The target is a type II toxin-antitoxin system RelE/ParE family toxin from Duganella vulcania.

Target sequence: MIVRWSRAAEKSFGDTLRRIHQQDPGTSQLILQRVHRALAVLVIQPGVGTPIPGTHIRRFVIPRTGHYIDYRVVDGELLISKWMRQTRKRKN

Starting nanobody, numbered sequentially along the chain: QVQLVESGGGLVRTGGSLRLSCAASGSILFIYTVKWYRQAPGLQREWIATIDIDGNTDYASSVEGRFTGSRENEETVYLYLNNLEPEDTAVYYCEVSNSGLSLRYWGQGTQVTVSS

In silico complex, binder last:
Amino acid sequence: MIVRWSRAAEKSFGDTLRRIHQQDPGTSQLILQRVHRALAVLVIQPGVGTPIPGTHIRRFVIPRTGHYIDYRVVDGELLISKWMRQTRKRKN
Amino acid sequence: QVQLVESGGGLVRTGGSLRLSCAASGSILFIYTVKWYRQAPGLQREWIATIDIDGNTDYASSVEGRFTGSRENEETVYLYLNNLEPEDTAVYYCEVSNSGLSLRYWGQGTQVTVSS
Repeated sequence: MIVRWSRAAEKSFGDTLRRIHQQDPGTSQLILQRVHRALAVLVIQPGVGTPIPGTHIRRFVIPRTGHYIDYRVVDGELLISKWMRQTRKRKN
Repeated sequence: QVQLVESGGGLVRTGGSLRLSCAASGSILFIYTVKWYRQAPGLQREWIATIDIDGNTDYASSVEGRFTGSRENEETVYLYLNNLEPEDTAVYYCEVSNSGLSLRYWGQGTQVTVSS
């Protein structure tokens, strides 16, 4: 399955990596590695993300990155529409 | 989105040198493998160099020893062309890719012309 990124998701992902890299290049490499692993899982098992009610979109929290992606399967391709920082909530 | 711009092409005499650059705006090159290709009129596009994410380089036999790729900052990769010959005349393209992310972009190309 081919992965595609929307313009918005690509830009926000690049902005995140640039900012992190300026602070700590080692951390930017770890983030990249974790994103690679997450996409490898999602292309095999796209159903593992949490469905967003009322849409065809699923959300996947990428472990140890502080971020999630929104995605959907379109014509046998995995389309990433959002890359976003998590908002943490206390014991809910 | 990544916008790639090649530059540094031009007209140079045989034995001369040029420095090509591949620059990204709005993104960073450190997450991409950078490849250089060239296409002479009437010929197929030919791979000539790879500069991977770690800075390791690999070259086509036709240019090895004469061309050198370098990552000199987060937004620019250079290709140094030395000892140029008329058969090096072509449009030179950079491609950036990360296969794990399924991201791939091409630049518009820069013309290199080597006169005798």

All structures and effects described here were predicted by a model, and none has been checked by experiment.

## Step 1: Positions 26, 28 and 30

Gly26Gln, Ile28Asp and Phe30Gln, all in the binder's first antigen-binding loop (CDR1), together lowered computed binding relative to the starting design, which served as the reference. The model could not place either protein reliably on the toxin, so no contacts accounted for the difference. Two hydrophobic side chains had become polar and a flexible glycine had been lost, but these effects could not be separated.

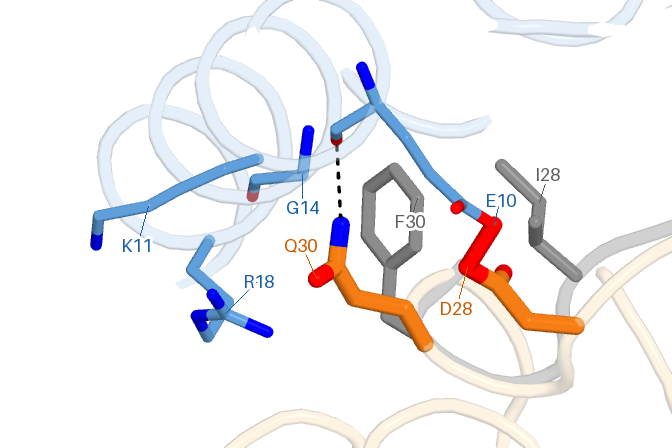
Phe30Gln and Ile28Asp near target Glu10, Lys11, Gly14 and Arg18, with the old binder laid onto the new pose, old side chains in gray, new ones in orange and target residues in blue. Only one of the repeated predictions is pictured each time, with dashes for its possible hydrogen bonds; a bond that most other predictions lack is treated as absent in the text.

## Step 2: Positions 30 and 32

With Phe30Arg and Tyr32Ser in CDR1, the nanobody was expected to be a weaker binder than the reference. Its position on the target remained uncertain. Both substitutions removed an aromatic ring, the kind of broad surface that often anchors a loop, although there was no evidence that either ring had been doing so.

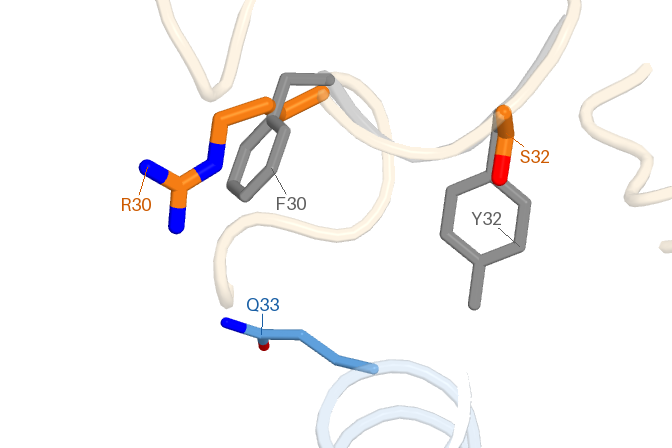
Phe30Arg and Tyr32Ser with target Gln33, the old binder superimposed on the new pose.

## Step 3: Position 98

Asn98Asp, in the binder's CDR3, made the design less likely to bind, by the model. Replacing an amide with a carboxylate keeps the shape of a side chain while adding a negative charge. Such a charge is costly to bury without a partner, and with no dependable pose before or after, none could be identified.

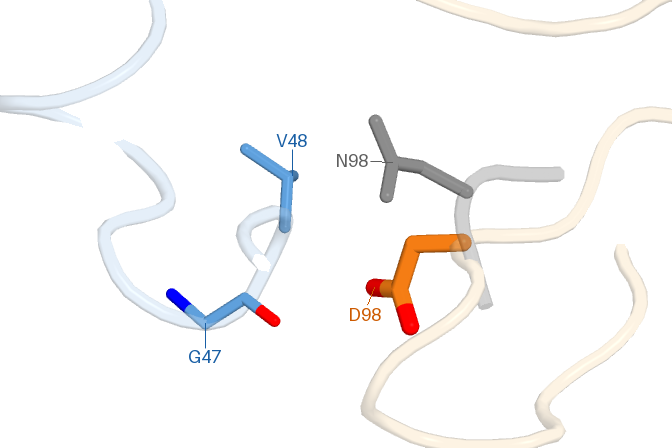
Asn98Asp with target Gly47 and Val48, the old binder overlaid on the new pose.

## Step 4: Position 30

Phe30Arg was next made alone, and computed binding went down. This CDR1 substitution was therefore unfavorable even without the serine that accompanied it in step 2. A flexible, positively charged side chain had replaced a nonpolar ring, but the binding geometry was too uncertain to show why that mattered.

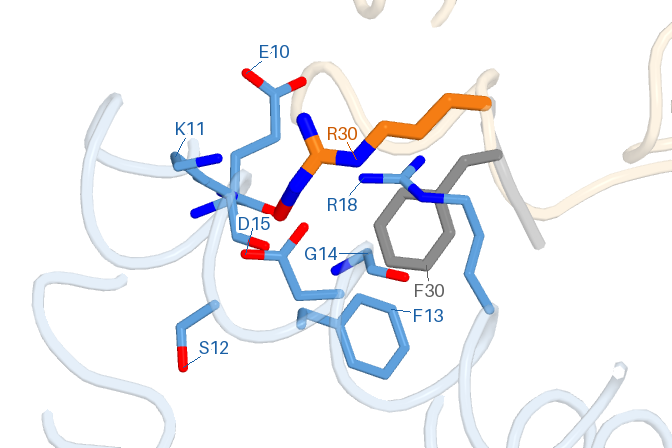
Phe30Arg with target Glu10, Lys11, Ser12, Phe13, Gly14, Asp15 and Arg18, the old binder laid onto the new pose.

## Step 5: Positions 26, 30 and 101

Combining Gly26Asn and Phe30Tyr in CDR1 with Leu101Thr in CDR3 gave a design expected to bind more weakly. Each substitution added a polar group, and threonine also offered less hydrophobic surface than leucine. The complex again had no well-defined arrangement, and no one substitution could be blamed.

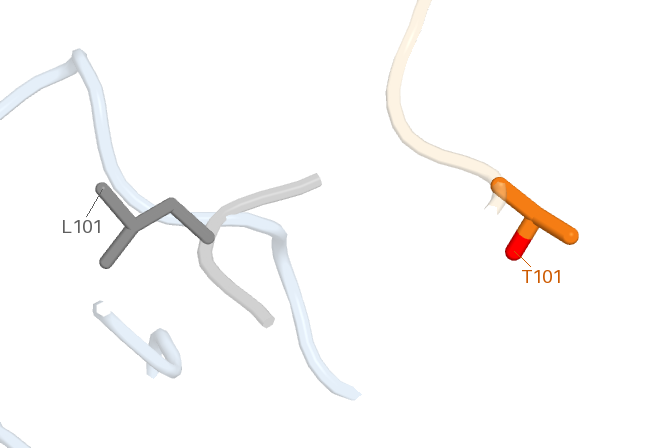
Leu101Thr, with the old binder superimposed on the new pose and no target residue near enough to draw.

## Step 6: Position 103

Leu103Arg in CDR3 reduced the modelled likelihood of binding. A branched hydrocarbon gave way to a long side chain whose charged tip needs water or hydrogen-bond acceptors. Neither residue could be assigned target neighbors with any confidence, leaving the structural cause open.

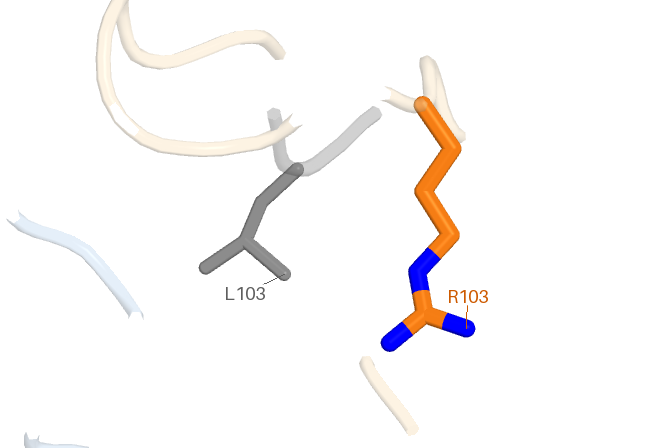
Leu103Arg, with the old binder overlaid on the new pose and no target residue within drawing range.

## Step 7: Positions 30, 53 and 102

Phe30Val, Ile53Val and Ser102Leu altered CDR1, CDR2 and CDR3 respectively, and computed binding fell. The first two shrank hydrophobic side chains, while the third put a larger, nonpolar one in place of serine. No trustworthy pose emerged to distinguish their effects.

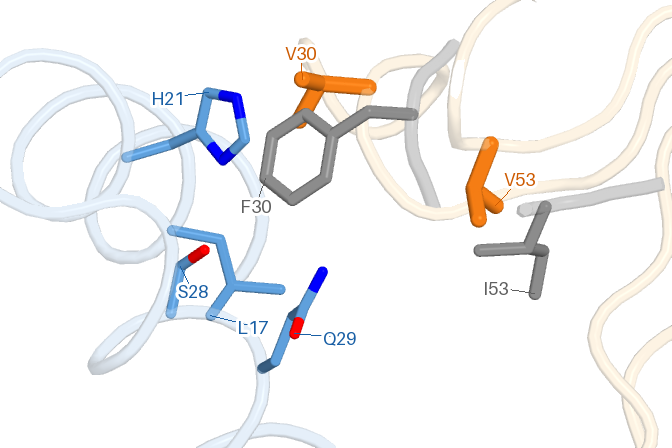
Phe30Val and Ile53Val with target Leu17, His21, Ser28 and Gln29.

## Step 8: Position 30

The CDR1 substitution Phe30Leu was expected to yield a weaker binder. Leucine preserved the nonpolar character of phenylalanine, so hydrophobicity alone was apparently not enough at this position in the starting design. With the docking still unsettled, contacts offered no further explanation.

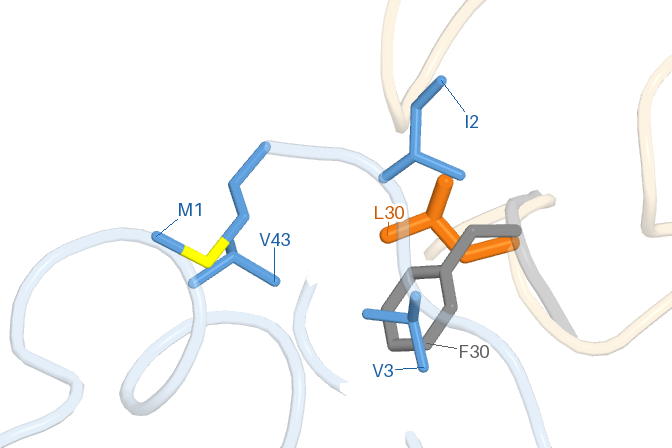
Phe30Leu with target Met1, Ile2, Val3 and Val43, the old binder laid onto the new pose.

## Step 9: Positions 26 and 27

After Gly26Leu and Ser27Gly, the nanobody was less likely to bind, by the model. The pair moved a glycine one place along CDR1 and added a hydrophobic side chain, which may have changed the shapes available to the loop. The model still found no convincing placement, and the starting design remained the reference.

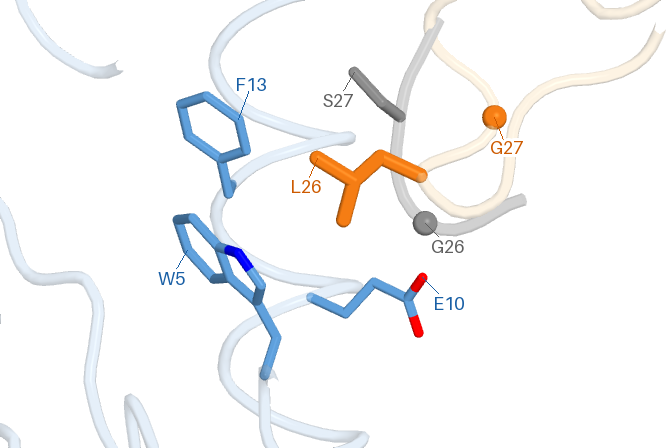
Gly26Leu and Ser27Gly with target Trp5, Glu10 and Phe13, the old binder superimposed on the new pose.

## Step 10: Position 102

Ser102Gly in CDR3 raised computed binding. The design now took up a recognizable position on the toxin, with Gly102 just grazing Val3 in a target strand. So light a contact was unlikely to explain the gain. Glycine allows backbone angles that other residues disfavor, and it may have let CDR3 turn or approach the target more closely. That reading was compatible with step 7, where a bulkier leucine here was part of an unfavorable combination. The Gly102 design became the reference.

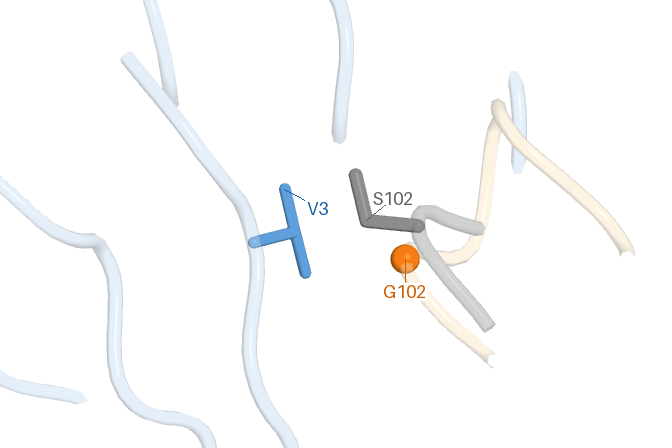
Ser102Gly with target Val3.

## Step 11: Position 29

Leu29Met in CDR1 left computed binding essentially unchanged. Neither side chain made a persistent contact with the target, and the two are similar in size and hydrophobicity. A conservative exchange with no partner across the interface had little evident way to matter, and the reference kept its leucine.

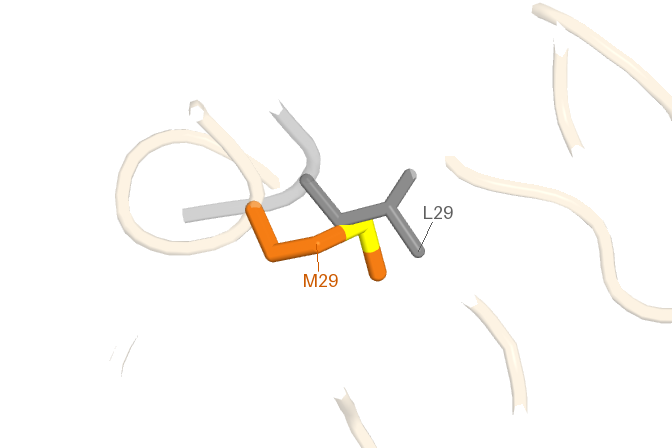
Leu29Met, with no target residue close enough to be shown.

## Step 12: Positions 26 and 31

Gly26Lys and Ile31Phe, both in CDR1, produced what was expected to be a stronger binder. Ile31 had rested against target Leu17, whereas the larger Phe31 reached both Leu17 and Leu32, plausibly covering more of this hydrophobic helical surface.

Position 26 involved a trade. The glycine backbone had formed a hydrogen bond with target Arg18, while lysine instead lay against that arginine and brought two positive charges close together. Contact between their long side chains may have offset some repulsion. The phenylalanine offered the simpler explanation for the gain, but neither substitution was tested alone. Both passed into the new reference.

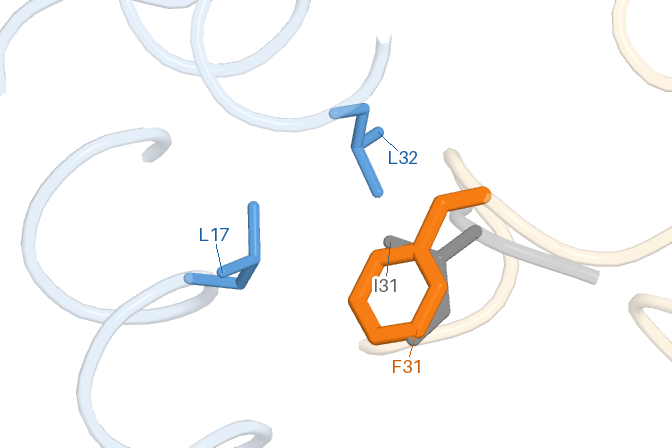
Ile31Phe with target Leu17 and Leu32.

## Step 13: Positions 29, 53 and 98

When Leu29Met in CDR1, Ile53Thr in CDR2 and Asn98Asp in CDR3 were introduced together, computed binding rose sharply. Positions 29 and 53 had no lasting target contact before or after. Asn98 had also lacked one, but Asp98 formed a hydrogen bond with the helical target residue His36, a suitable donor for a carboxylate. CDR1 adjusted as well: binder Ser27 took over from Ile28 against target Arg18, and Phe31 gained contact with target His21.

The new hydrogen bond was a plausible contributor, though the gain belonged to the combination. Asn98Asp alone had lowered computed binding in step 3, which suggested that any benefit depended on the rest of the binder holding it near its partner. All three substitutions were carried forward in the reference.

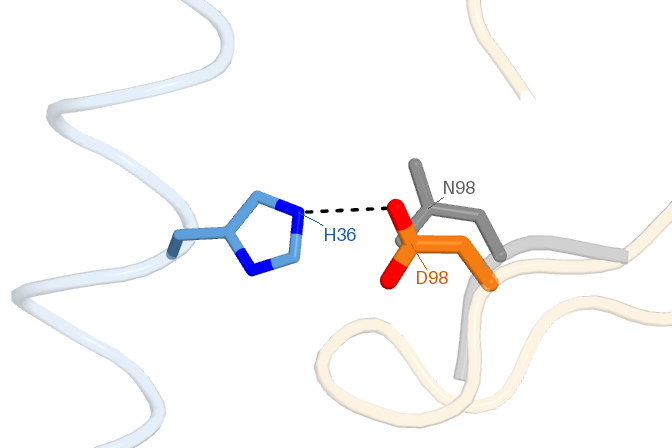
Asn98Asp with target His36.

## Step 14: Position 31

Phe31Lys made the design far less likely to bind, by the model. The CDR1 ring had lain against target Leu17, His21 and Leu32, and with lysine in its place the complex no longer had a reliable pose. A slender, charged side chain was presumably a poor cover for this largely nonpolar patch. Isoleucine had been compatible with a defined pose, consistent with a need for hydrophobic bulk. Phe31 was retained.

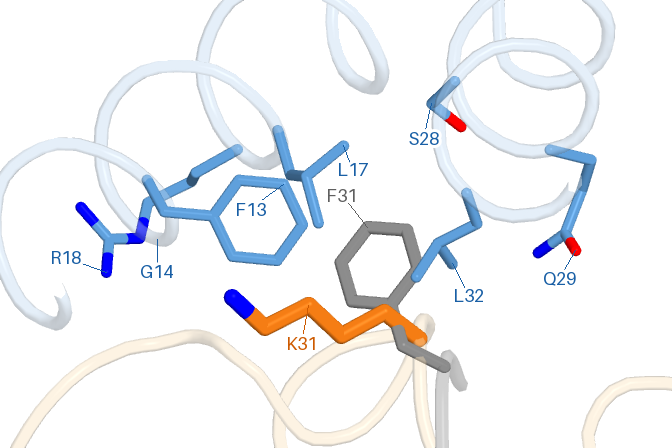
Phe31Lys with target Phe13, Gly14, Leu17, Arg18, Ser28, Gln29 and Leu32.

## Step 15: Position 30

With Phe30Met in CDR1, computed binding went up. Phenylalanine had touched target His21 and Gln29, while methionine kept only the histidine, so the contacts did not readily explain the improvement. A flexible, unbranched side chain may have fitted more comfortably beside His21. Leucine and arginine had each been unfavorable here, but in the starting design with its uncertain pose, so those results were not directly comparable. The Met30 design became the reference.

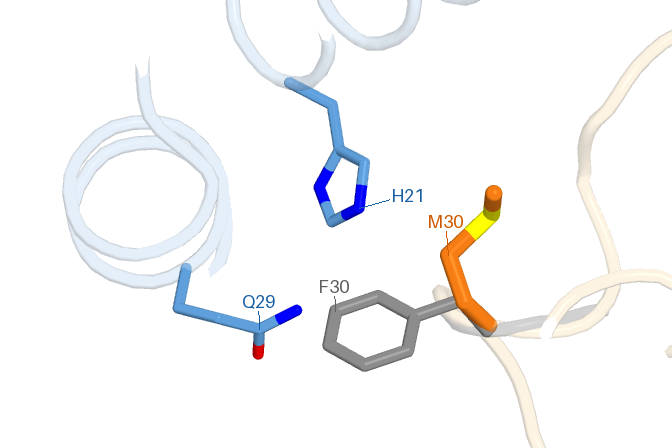
Phe30Met with target His21 and Gln29.

## Step 16: Position 103

Leu103Tyr in CDR3 was expected to give a much weaker binder. Tyrosine met the same target residues as leucine had: Trp5, Glu10 and Phe13. The losses appeared elsewhere, as binder Gln1 left target Arg7, binder Leu101 left target Val35, and binder Tyr105 no longer packed against target Glu10. The longer, rigid ring may have kept its own neighbors at the cost of displacing the surrounding binder. The reference retained Leu103.

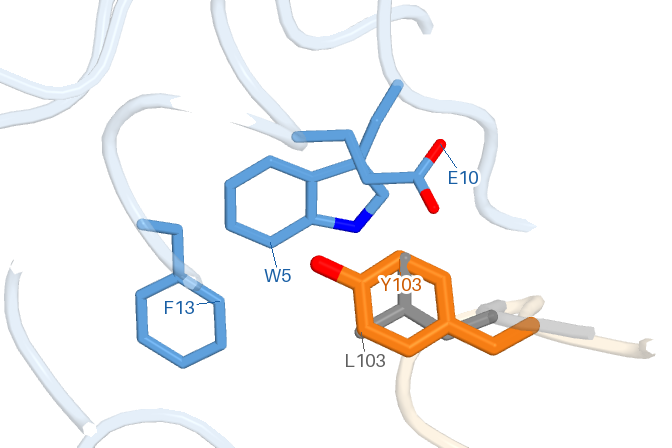
Leu103Tyr with target Trp5, Glu10 and Phe13.

## Step 17: Positions 32, 103 and 105

Tyr32Phe in CDR1, together with Leu103Arg and Tyr105Val in CDR3, caused a large drop in computed binding. In the reference, Tyr32 had only brushed target Phe13, Leu17 and Leu32. Leu103 had nestled against target Trp5, Glu10 and Phe13, and Tyr105 had both leaned on Glu10 and hydrogen-bonded to it. The variant could no longer be placed reliably.

Valine could not supply the tyrosine's hydrogen bond, and arginine brought charge to a partly aromatic site, with no sign of rescue by the nearby glutamate. Leu103Arg had also been unfavorable alone in step 6, but its share of this loss could not be determined. None of the three was kept.

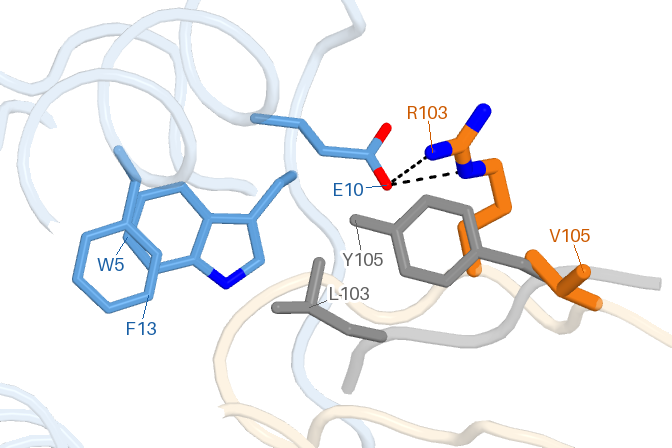
Leu103Arg and Tyr105Val with target Trp5, Glu10 and Phe13.

## The resulting design

The best design was the reference established in step 15. It carried Gly26Lys, Leu29Met, Phe30Met, Ile31Phe, Ile53Thr, Asn98Asp and Ser102Gly, had a confidently modelled interface, and was expected to be a far stronger binder than the starting nanobody.

Its sequence: QVQLVESGGGLVRTGGSLRLSCAASKSIMMFYTVKWYRQAPGLQREWIATIDTDGNTDYASSVEGRFTGSRENEETVYLYLNNLEPEDTAVYYCEVSDSGLGLRYWGQGTQVTVSS

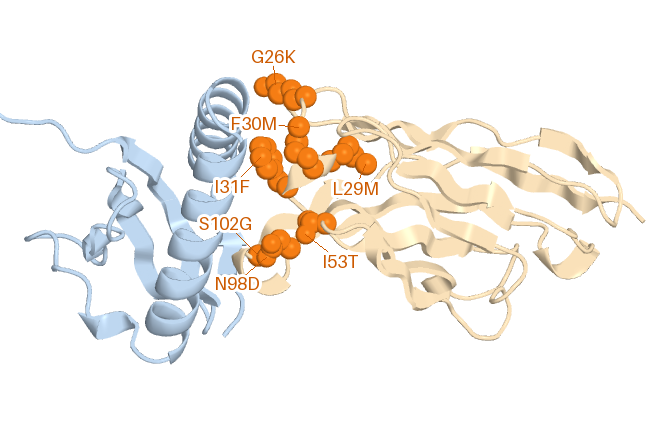
The whole final complex, with the target in pale blue, the binder in pale orange and side chains differing from the start as orange spheres.

## What the predictions favor

The predictions favored hydrophobic anchors from two loops. In CDR1, Phe31 covered target Leu17, Arg18, His21 and Leu32, with flexible Met30 beside His21. In CDR3, leucine suited position 103, against target Trp5, Glu10 and Phe13. Binder Leu101 lay against target Phe13, Val35 and His36 and made a backbone hydrogen bond to Trp5. Between these leucines, glycine was preferred to serine at position 102.

Hydrogen bonds complemented this packing, from binder Asp98 to target His36, Tyr105 to target Glu10, and framework Glu74 to target His21. Binder Gln1 touched target Arg7, while Lys26 and Ser27 rested on target Arg18. The individual worth of these contacts was not established, and the positive charge of Lys26, close to target Lys11 and Arg18, was better regarded as tolerated than required.

The clearest things to avoid were lysine in place of the ring at position 31 and tyrosine or arginine in place of the leucine at 103. In the model, this target favored nonpolar side chains sized to their sites, supported by polar groups held within reach of a partner.